Interviewer: Let's start with the two chains, numbered sequentially, so antibody numbering schemes don't apply. The target is a phage-derived Gp49-like protein (DUF891) from Eubacteriales: MLLKQIYTYCNESGVSQVLEFLKHSDDKIKKKFKYQLNILVAENRILCEPHVKHFIIERYRMFYEFRIKISKKIVRIIFCERDDNIVLLHAFYKHDKRDTEKALECALKIYEHLENDSLLPFQYLCEVMLK
The starting binder, a nanobody, is: EVQLQASGGGFVQPGGSLRLSCAASGSTFSSNVMGWFRQAPGKEREFVSAIFLRRSSTSYYADSVKGRFTISRDNSKNTVYLQMNSLRAEDTATYYCAPLQVKARPLNYDYWGQGTQVTVSS

Backbone model:
Amino acid sequence: MLLKQIYTYCNESGVSQVLEFLKHSDDKIKKKFKYQLNILVAENRILCEPHVKHFIIERYRMFYEFRIKISKKIVRIIFCERDDNIVLLHAFYKHDKRDTEKALECALKIYEHLENDSLLPFQYLCEVMLK
Amino acid sequence: EVQLQASGGGFVQPGGSLRLSCAASGSTFSSNVMGWFRQAPGKEREFVSAIFLRRSSTSYYADSVKGRFTISRDNSKNTVYLQMNSLRAEDTATYYCAPLQVKARPLNYDYWGQGTQVTVSS
Repeated sequence: MLLKQIYTYCNESGVSQVLEFLKHSDDKIKKKFKYQLNILVAENRILCEPHVKHFIIERYRMFYEFRIKISKKIVRIIFCERDDNIVLLHAFYKHDKRDTEKALECALKIYEHLENDSLLPFQYLCEVMLK
Repeated sequence: EVQLQASGGGFVQPGGSLRLSCAASGSTFSSNVMGWFRQAPGKEREFVSAIFLRRSSTSYYADSVKGRFTISRDNSKNTVYLQMNSLRAEDTATYYCAPLQVKARPLNYDYWGQGTQVTVSS
């Protein structure tokens, strides 16, 4: 059985929007995300509700969403699978459905042109970047 | 099993410089990203720096080394380098190169191989 690896998408300048989003988020959000990520890694499978949502609309059926709520802040992180691995695409604060629709369109643009050399291994980044 | 060869360590005074090299023995790198890690006696291994192998020279650094260390690569030699400037006593450690992540079908690509000792002392 192959172990799932976690990557984050980096743009042409080498910047991961997800990593930058999390670096500037509250410590409680960082801790909750690391916890959910560690469970996914330990179980070697994509989690289900309430932690992760799988989008079922055809246009977005390749996407999943980590779901984090701390106090009144709702954080969503859109990801997909690639070669049985996890690729984090886009993170955002959710206030309404329009935020989700905008994020899904952003993720779709990334997904349509996703290349292996845009993928940054994420497990070690938690130790360095999300202290 | 892929064996990574880190070299270039030595003894140096504070403020000095060293350049480390990392090459894969017997195969090419299988990861998009290679990293440098270090371990001082009595401490856990820690991340130092990483570089994309297949993109423009996008690099990542631990805060403790940012501005002093520079990671680079030579595509023709399948080699990654770590230029260490303004060295401090706290940089004393065994330095290792490793892929950040093994994607699939590993021959133990997380194997760190032999490290190279860097000692910074007055």
How does it sit?

Designer: In the model, it covers the target's C-terminal stretch, roughly D117 to V128, plus the loop from C10 to G14. From CDR1, binder V33 rests on target L120 and P121, and the N32 side chain hydrogen-bonds to the backbone of N116. In CDR2, F52 covers C10 and L120, T58 lies against G14, and R55 forms a salt bridge with D117. In CDR3, L100 meets P121 and Y124, Q101 meets Y7 and P121, and K103 pairs with D83. Framework residues F37, F47 and Y60 add contacts with Y124, V128 and L120.

Interviewer: How far can we trust this?

Designer: The poses are modelled, and every verdict on binding is also a computed one, taken from how a structure prediction model scores the interface. Nothing here is measured, so real binding remains unknown.

Interviewer: The first mutant carries T to G at position 58, V to P at position 102 and A to Y at position 104. What do those residues do beforehand?

Designer: T58 touches G14, V102 only grazes Q5, and A104 has no lasting contact. The mutant is predicted to bind better than the start, so it becomes the template. P102 now sits against Q5 and Y7, and Y104 reaches V41 and Q123, while G58 just skims S13 and G14. R55 loses its hydrogen bond to the D117 backbone. The added CDR3 surface probably helps, though the three substitutions can't be separated.

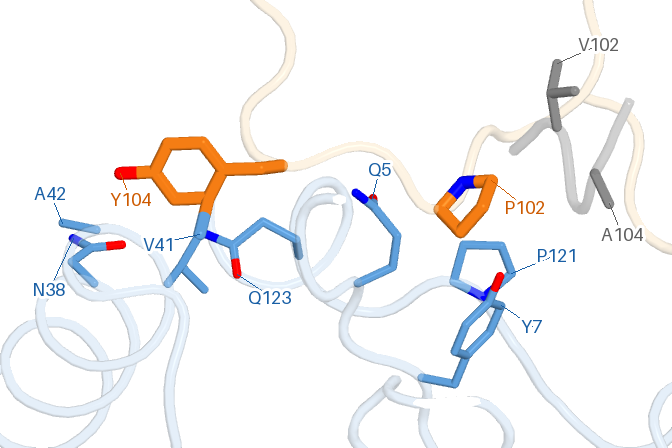
V102P and A104Y near target Q5, Y7, V41 and Q123, with the old side chains gray, the new ones orange and the target's residues blue. In every panel, a dashed line is a polar contact in that particular model; the discussion ignores those that don't recur across predictions.

Interviewer: Next come F to E at position 52, P to G at position 106 and Y to W at position 109.

Designer: In the template, F52 lies against C10, L119 and L120; P106 and Y109 have no steady target contact. This mutant is predicted to destabilize the complex strongly, and the template stays. The model doesn't settle on a reliable pose, so there are no new contacts to read. A likely factor is E52, which would place a negative charge against two leucines.

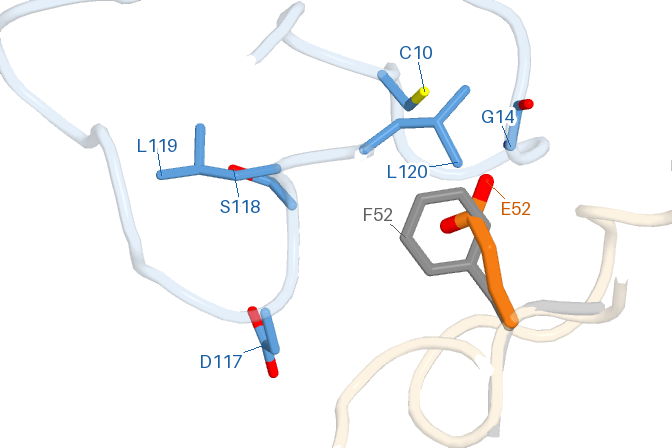
F52E beside target C10, L119 and L120.

Interviewer: What about R to E at position 55, S to T at position 57 and R to N at position 105?

Designer: The R55 side chain hydrogen-bonds to the N11 backbone and rests on S118. S57 uses its side chain to bond to the S13 backbone, and R105 touches nothing steadily. Predicted affinity is much lower, so the template is kept. Again the placement is too uncertain to interpret. Reversing the charge at 55, close to target D117, is a plausible cause, but T57 and N105 change too.

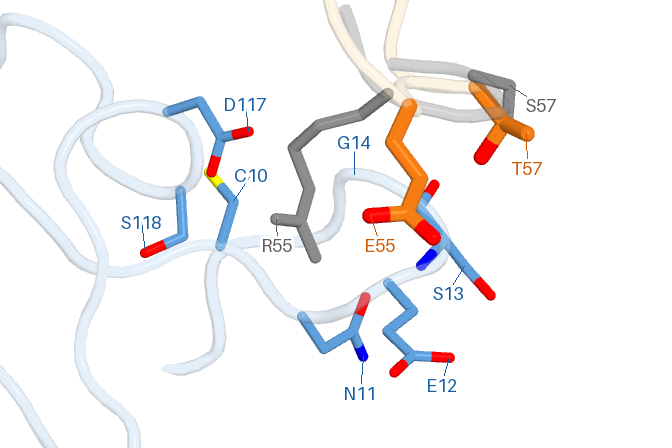
R55E and S57T near target N11, S13, D117 and S118.

Interviewer: Then V to F at position 33, F to I at position 52 and R to L at position 105.

Designer: V33 contacts L120 and P121, F52 covers C10, L119 and L120, and R105 is free of the target. The mutant ranks lower than the template, which carries on. No trustworthy arrangement emerges. Both contact positions change size, with a bulkier residue at 33 and a smaller, non-aromatic one at 52, so the fit over L120 may suffer.

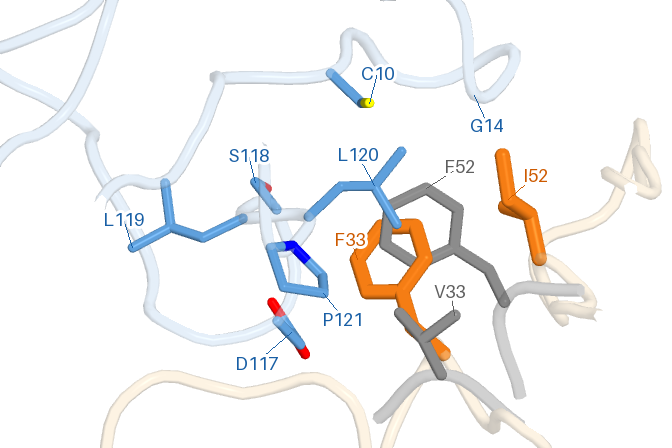
V33F and F52I around target C10, L119, L120 and P121.

Interviewer: G to D at position 58, with Y to F at position 104?

Designer: G58 lightly touches S13 and G14, and Y104 lies on V41 and Q123. Predicted binding is sharply reduced, and the template is unchanged. The model can't place this mutant with confidence. Y104F removes only a hydroxyl, while D58 adds a negative charge close to the loop holding target E12. That charge may be the larger problem, but the pair isn't separated.

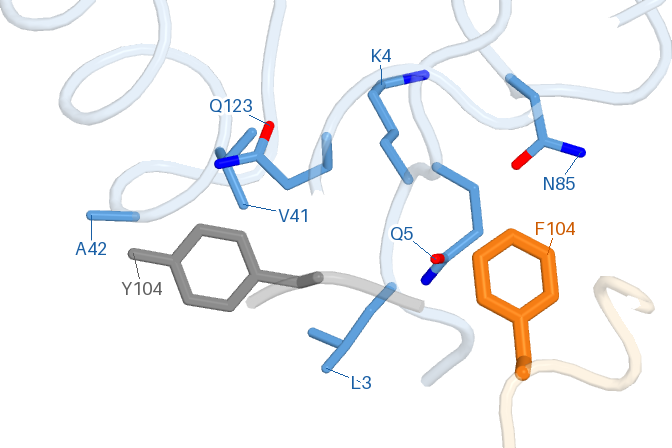
Y104F near target V41 and Q123.

Interviewer: And R to N at position 55 with K to L at position 103?

Designer: R55 is the residue bonded to the N11 backbone and resting on S118. K103 meets Q5 through its own backbone, not its side chain. The pair is predicted to bind worse, so the template stays put. The pose is unreliable. Asparagine is shorter than arginine and may not reach as far, but the share owed to L103 is unknown.

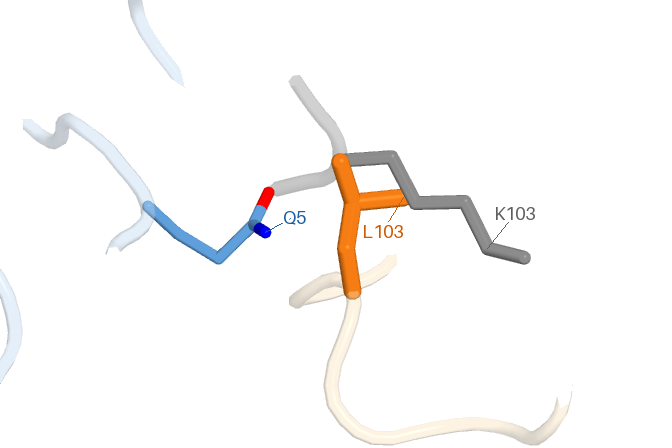
K103L beside target Q5.

Interviewer: Now S to Q at position 57 and P to F at position 102.

Designer: S57 holds the S13 backbone through its side chain, and P102 sits on Q5 and Y7. The mutant is predicted to destabilize the complex, and the template holds its place. There is no dependable pose to inspect. Both newcomers are much larger than what they replace, so crowding is a reasonable guess.

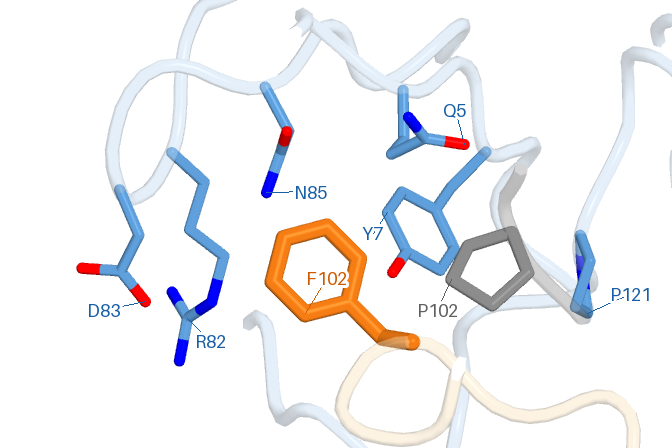
P102F near target Q5, Y7 and P121.

Interviewer: S to G at position 57, P to M at position 102 and Y to M at position 104?

Designer: The same S57 bond and P102 contacts are at stake, along with Y104's contacts to V41 and Q123. Predicted affinity is lower, and the template is retained. The new contacts can't be read reliably. Glycine has no side chain to hydrogen-bond with, which may contribute, but nothing isolates it from the two methionines.

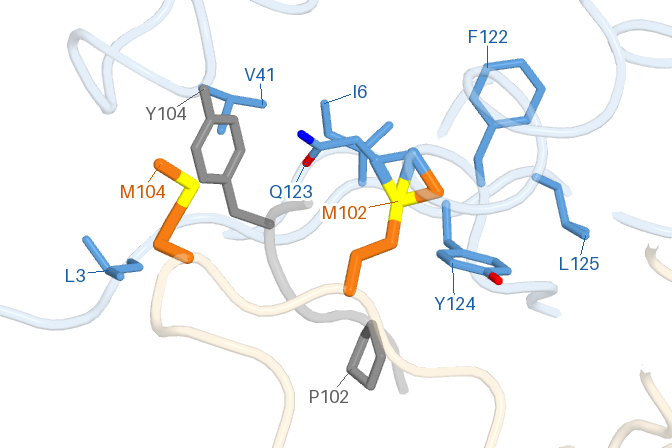
P102M and Y104M near target V41, Q123 and Y124.

Interviewer: S to Q at position 56, together with Q to W at position 101.

Designer: The S56 side chain hydrogen-bonds to the E12 backbone, while Q101 just brushes P121. This mutant ranks below the template, so nothing is carried forward. The model leaves the binder's placement unclear. Tryptophan is far bulkier than glutamine and may not fit where contact is so slight, though Q56 could matter as well.

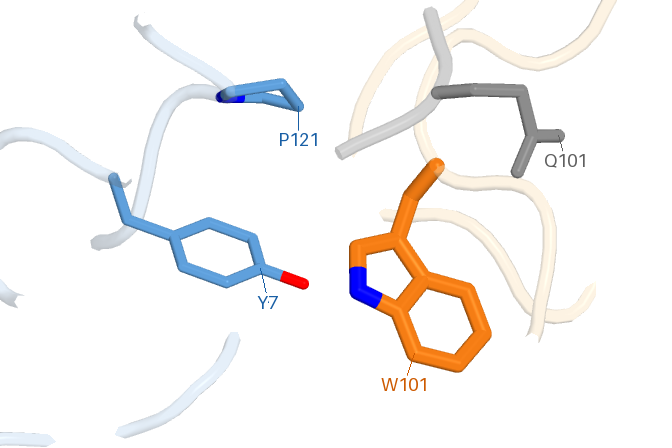
Q101W beside target Y7 and P121.

Interviewer: What happens with R to L at position 55 and P to M at position 102?

Designer: R55 again offers its N11 bond and S118 contact, and P102 its contacts with Q5 and Y7. Predicted binding is reduced, leaving the template as it is. No confident arrangement comes out. Leucine can't make arginine's side-chain hydrogen bond, which may be part of the answer.

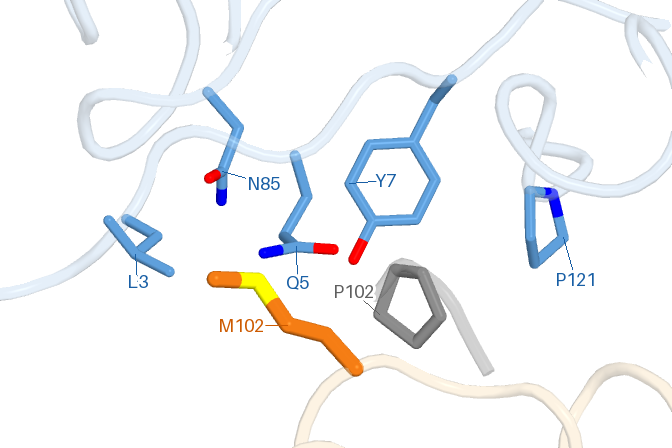
P102M near target Q5, Y7 and P121.

Interviewer: P to F at position 102, K to W at position 103 and Y to I at position 104: three neighbors in CDR3.

Designer: P102 covers Q5 and Y7, K103 bonds to Q5 through its backbone, and Y104 lies on V41 and Q123. The trio is predicted to bind worse, and the template remains. Its pose is too doubtful to describe. Two bulky aromatics side by side may disturb the loop, but that is only an inference.

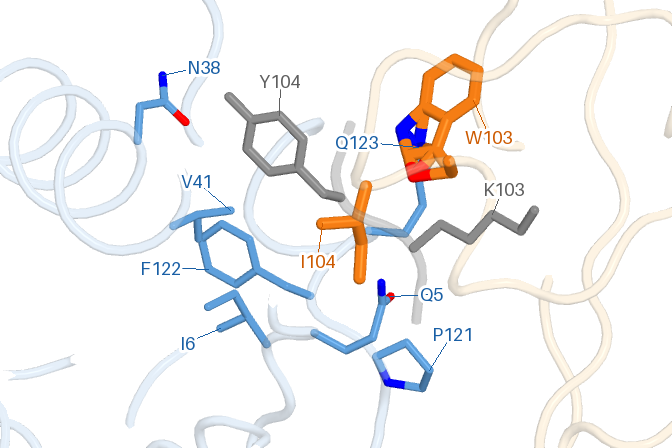
K103W and Y104I near target Q5, V41 and Q123.

Interviewer: K to N at position 103, with P to D at position 106?

Designer: K103 has that backbone bond to Q5, and P106 has no steady contact. The mutant is predicted to stabilize the complex and becomes the new template. N103 keeps the backbone bond, and D106 still touches nothing. Elsewhere, R55 regains its hydrogen bond to the D117 backbone and Y104 meets Y124. The edited side chains don't directly explain the gain; a small shift in the loop might.

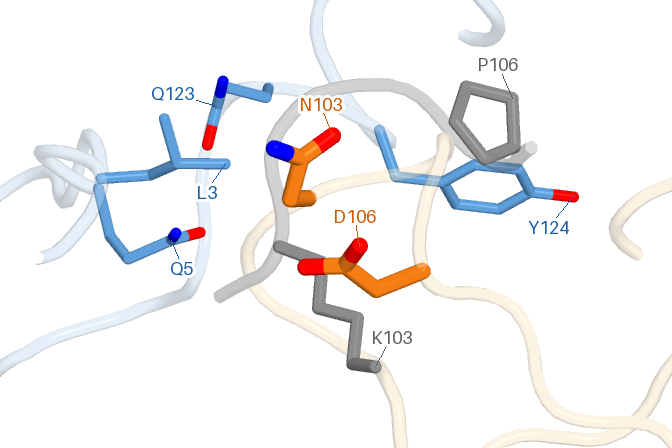
K103N and P106D near target Q5, Q123 and Y124.

Interviewer: From there, R to K at position 54 and P to Y at position 102.

Designer: R54 lies against D117, and P102 now contacts Q5, Y7 and P121. Predicted affinity is far lower, so the template is kept. K54 has no steady contact, and Y102 barely meets Q5. Lysine keeps the positive charge but not the contact, and tyrosine's bulk may suit this spot less well than compact proline.

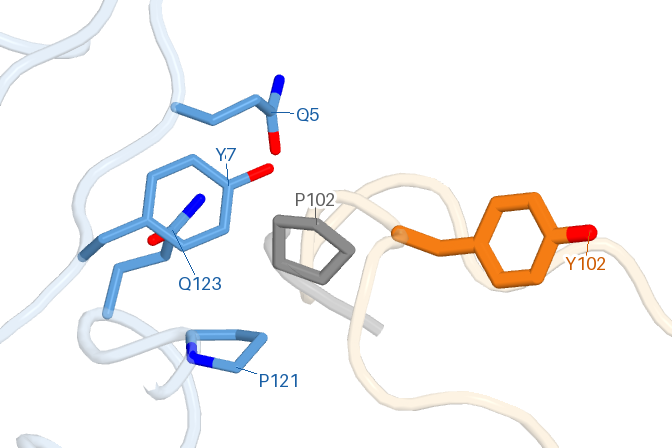
P102Y near target Q5, Y7 and P121.

Interviewer: Q to D at position 101 and N to D at position 103?

Designer: Q101 grazes P121 and Y124, and N103 bonds to Q5 through its backbone. The double mutant ranks lower, and the template stands. D101 still skims P121, but D103 loses Q5, and F47, L100 and Y104 all lose Y124. Acidic side chains have little to gain beside nonpolar P121, which may be why the loop loosens.

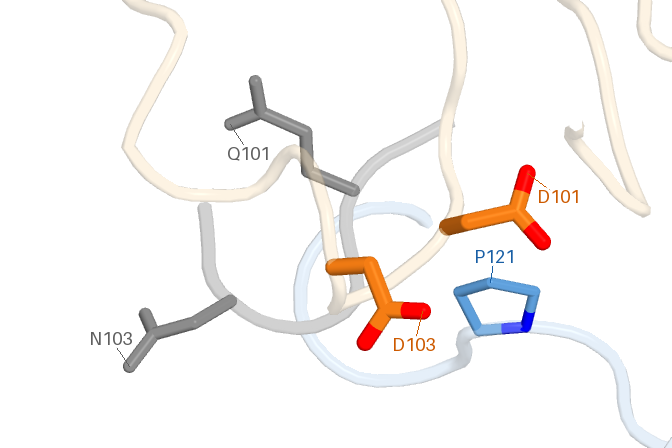
Q101D and N103D near target P121.

Interviewer: R to S at position 54, P to V at position 102.

Designer: Here R54 rests on D117, and P102 on Q5, Y7 and P121. The mutant is predicted to destabilize the complex by a wide margin, and the template survives. The model commits to no clear pose. Serine drops the positive charge facing D117, a likely loss, although V102 changes alongside it.

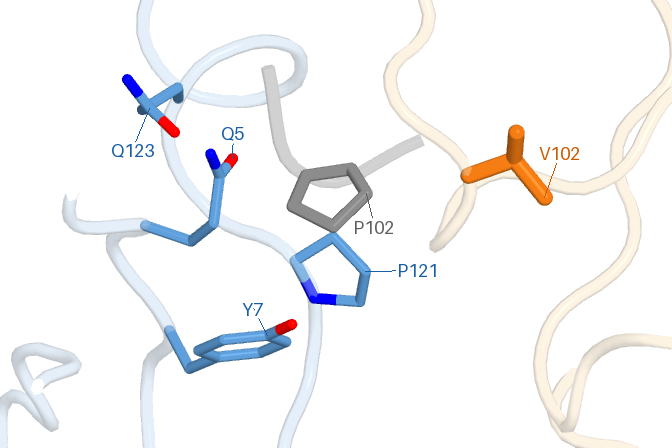
P102V beside target Q5, Y7 and P121.

Interviewer: The same V at position 102, now with N to V at position 32?

Designer: N32 lightly touches N116, D117 and L119, and P102 has its usual three partners. It is predicted to bind much worse, so the template doesn't change. V32 only brushes L119, and V102 moves onto Y124, abandoning Q5, Y7 and P121. F47 gains M129 but loses Y124, as does Y104. Valine's nonpolar side chain can't replace asparagine's polar one, which may add to the loss.

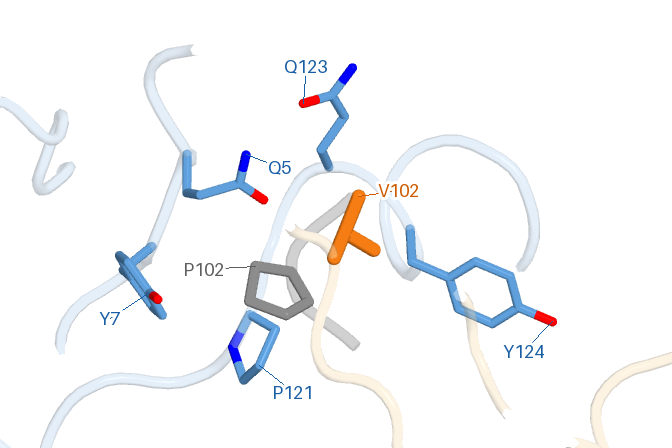
P102V near target Q5, Y7, P121 and Y124.

Interviewer: R to G at position 55 and S to P at position 56?

Designer: R55 is busy in this template: its side chain hydrogen-bonds to the backbones of C10, N11 and D117 and rests on D117 and S118. S56 barely touches E12. Even so, predicted binding is improved, and this mutant becomes the template. G55 just skims D117, but P56 settles on E12 and S118, and S57 gains a backbone-to-backbone bond with E12. Proline's nonpolar surface and rigidity may compensate for the lost arginine, though the two changes are untested apart.

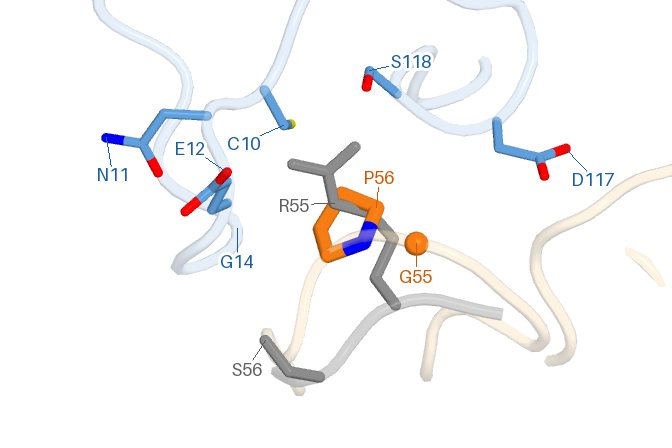
R55G and S56P near target C10, N11, E12, D117 and S118.

Interviewer: Y to M at position 104, with L to Q at position 107?

Designer: Neither Y104 nor L107 has a steady contact in this template. The mutant ranks higher and takes over as the template. M104 now lies on Y124, while Q107 still touches nothing. Methionine's flexible, nonpolar side chain may suit Y124 here, even though it appears in a lower-ranked mutant earlier, alongside different partners.

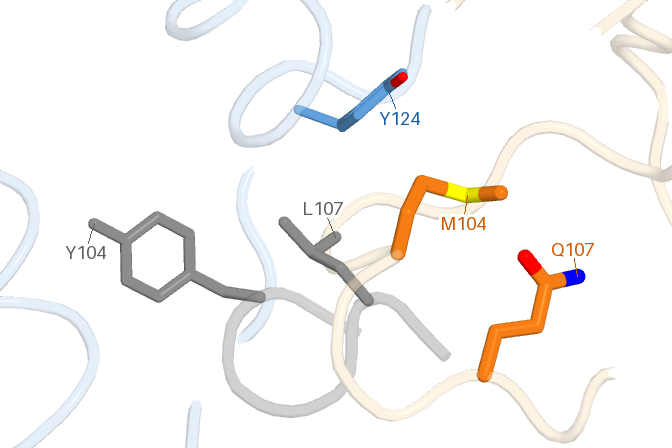
Y104M and L107Q near target Y124.

Interviewer: So which design ranks best overall?

Designer: This last one, predicted to bind far better than the start. Its modelled pose is confident: R54 forms a salt bridge with D117, and P102 contacts Q5, Y7 and P121 while sharing a backbone bond with Y124. The sequence is: EVQLQASGGGFVQPGGSLRLSCAASGSTFSSNVMGWFRQAPGKEREFVSAIFLRGPSGSYYADSVKGRFTISRDNSKNTVYLQMNSLRAEDTATYYCAPLQPNMRDQNYDYWGQGTQVTVSS

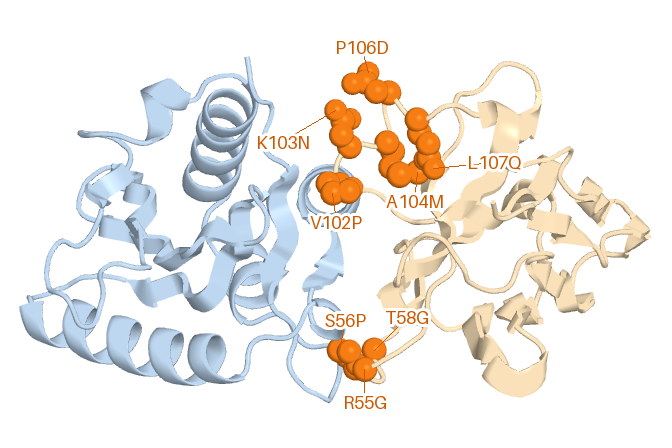
The whole complex, target pale blue and binder pale orange, with the side chains that differ from the start as orange spheres.

Interviewer: What does this target want from a binder?

Designer: The predictions favor a nonpolar center flanked by precise polar contacts. Over L119, L120 and P121, they favor an aromatic at 52 and a compact valine at 33; mutants that change these rank lower, always with other substitutions present. L100, F37, F47 and Y60 also carry contacts, but they are never varied, so their importance is inferred from the pose alone.

At 102, proline looks best: F, M, Y and V all appear in lower-ranked mutants, though never alone. Near D117, arginine at 54 is favored, since neither lysine nor serine holds up, again with 102 changing too. Asparagine at 32 supplies a polar contact there. Serine at 57 suits the E12 to S13 loop, and its T, Q and G versions all sit in weaker-ranked combinations.

Interviewer: And where is there freedom, or danger?

Designer: Position 55 is subtle. E, N and L accompany losses, yet glycine works beside P56, so arginine isn't essential. Position 104 depends on context, as methionine shows. At 103, asparagine is tolerated with D106, while L, W and D appear in poorer mutants.

The predictions advise against acidic residues at contact positions 52, 55, 58 and 101, and against a bulky tryptophan at 101. Acid at 106, away from the target, seems acceptable. Because most substitutions travel together, each of these is a preference to test singly, not a settled rule.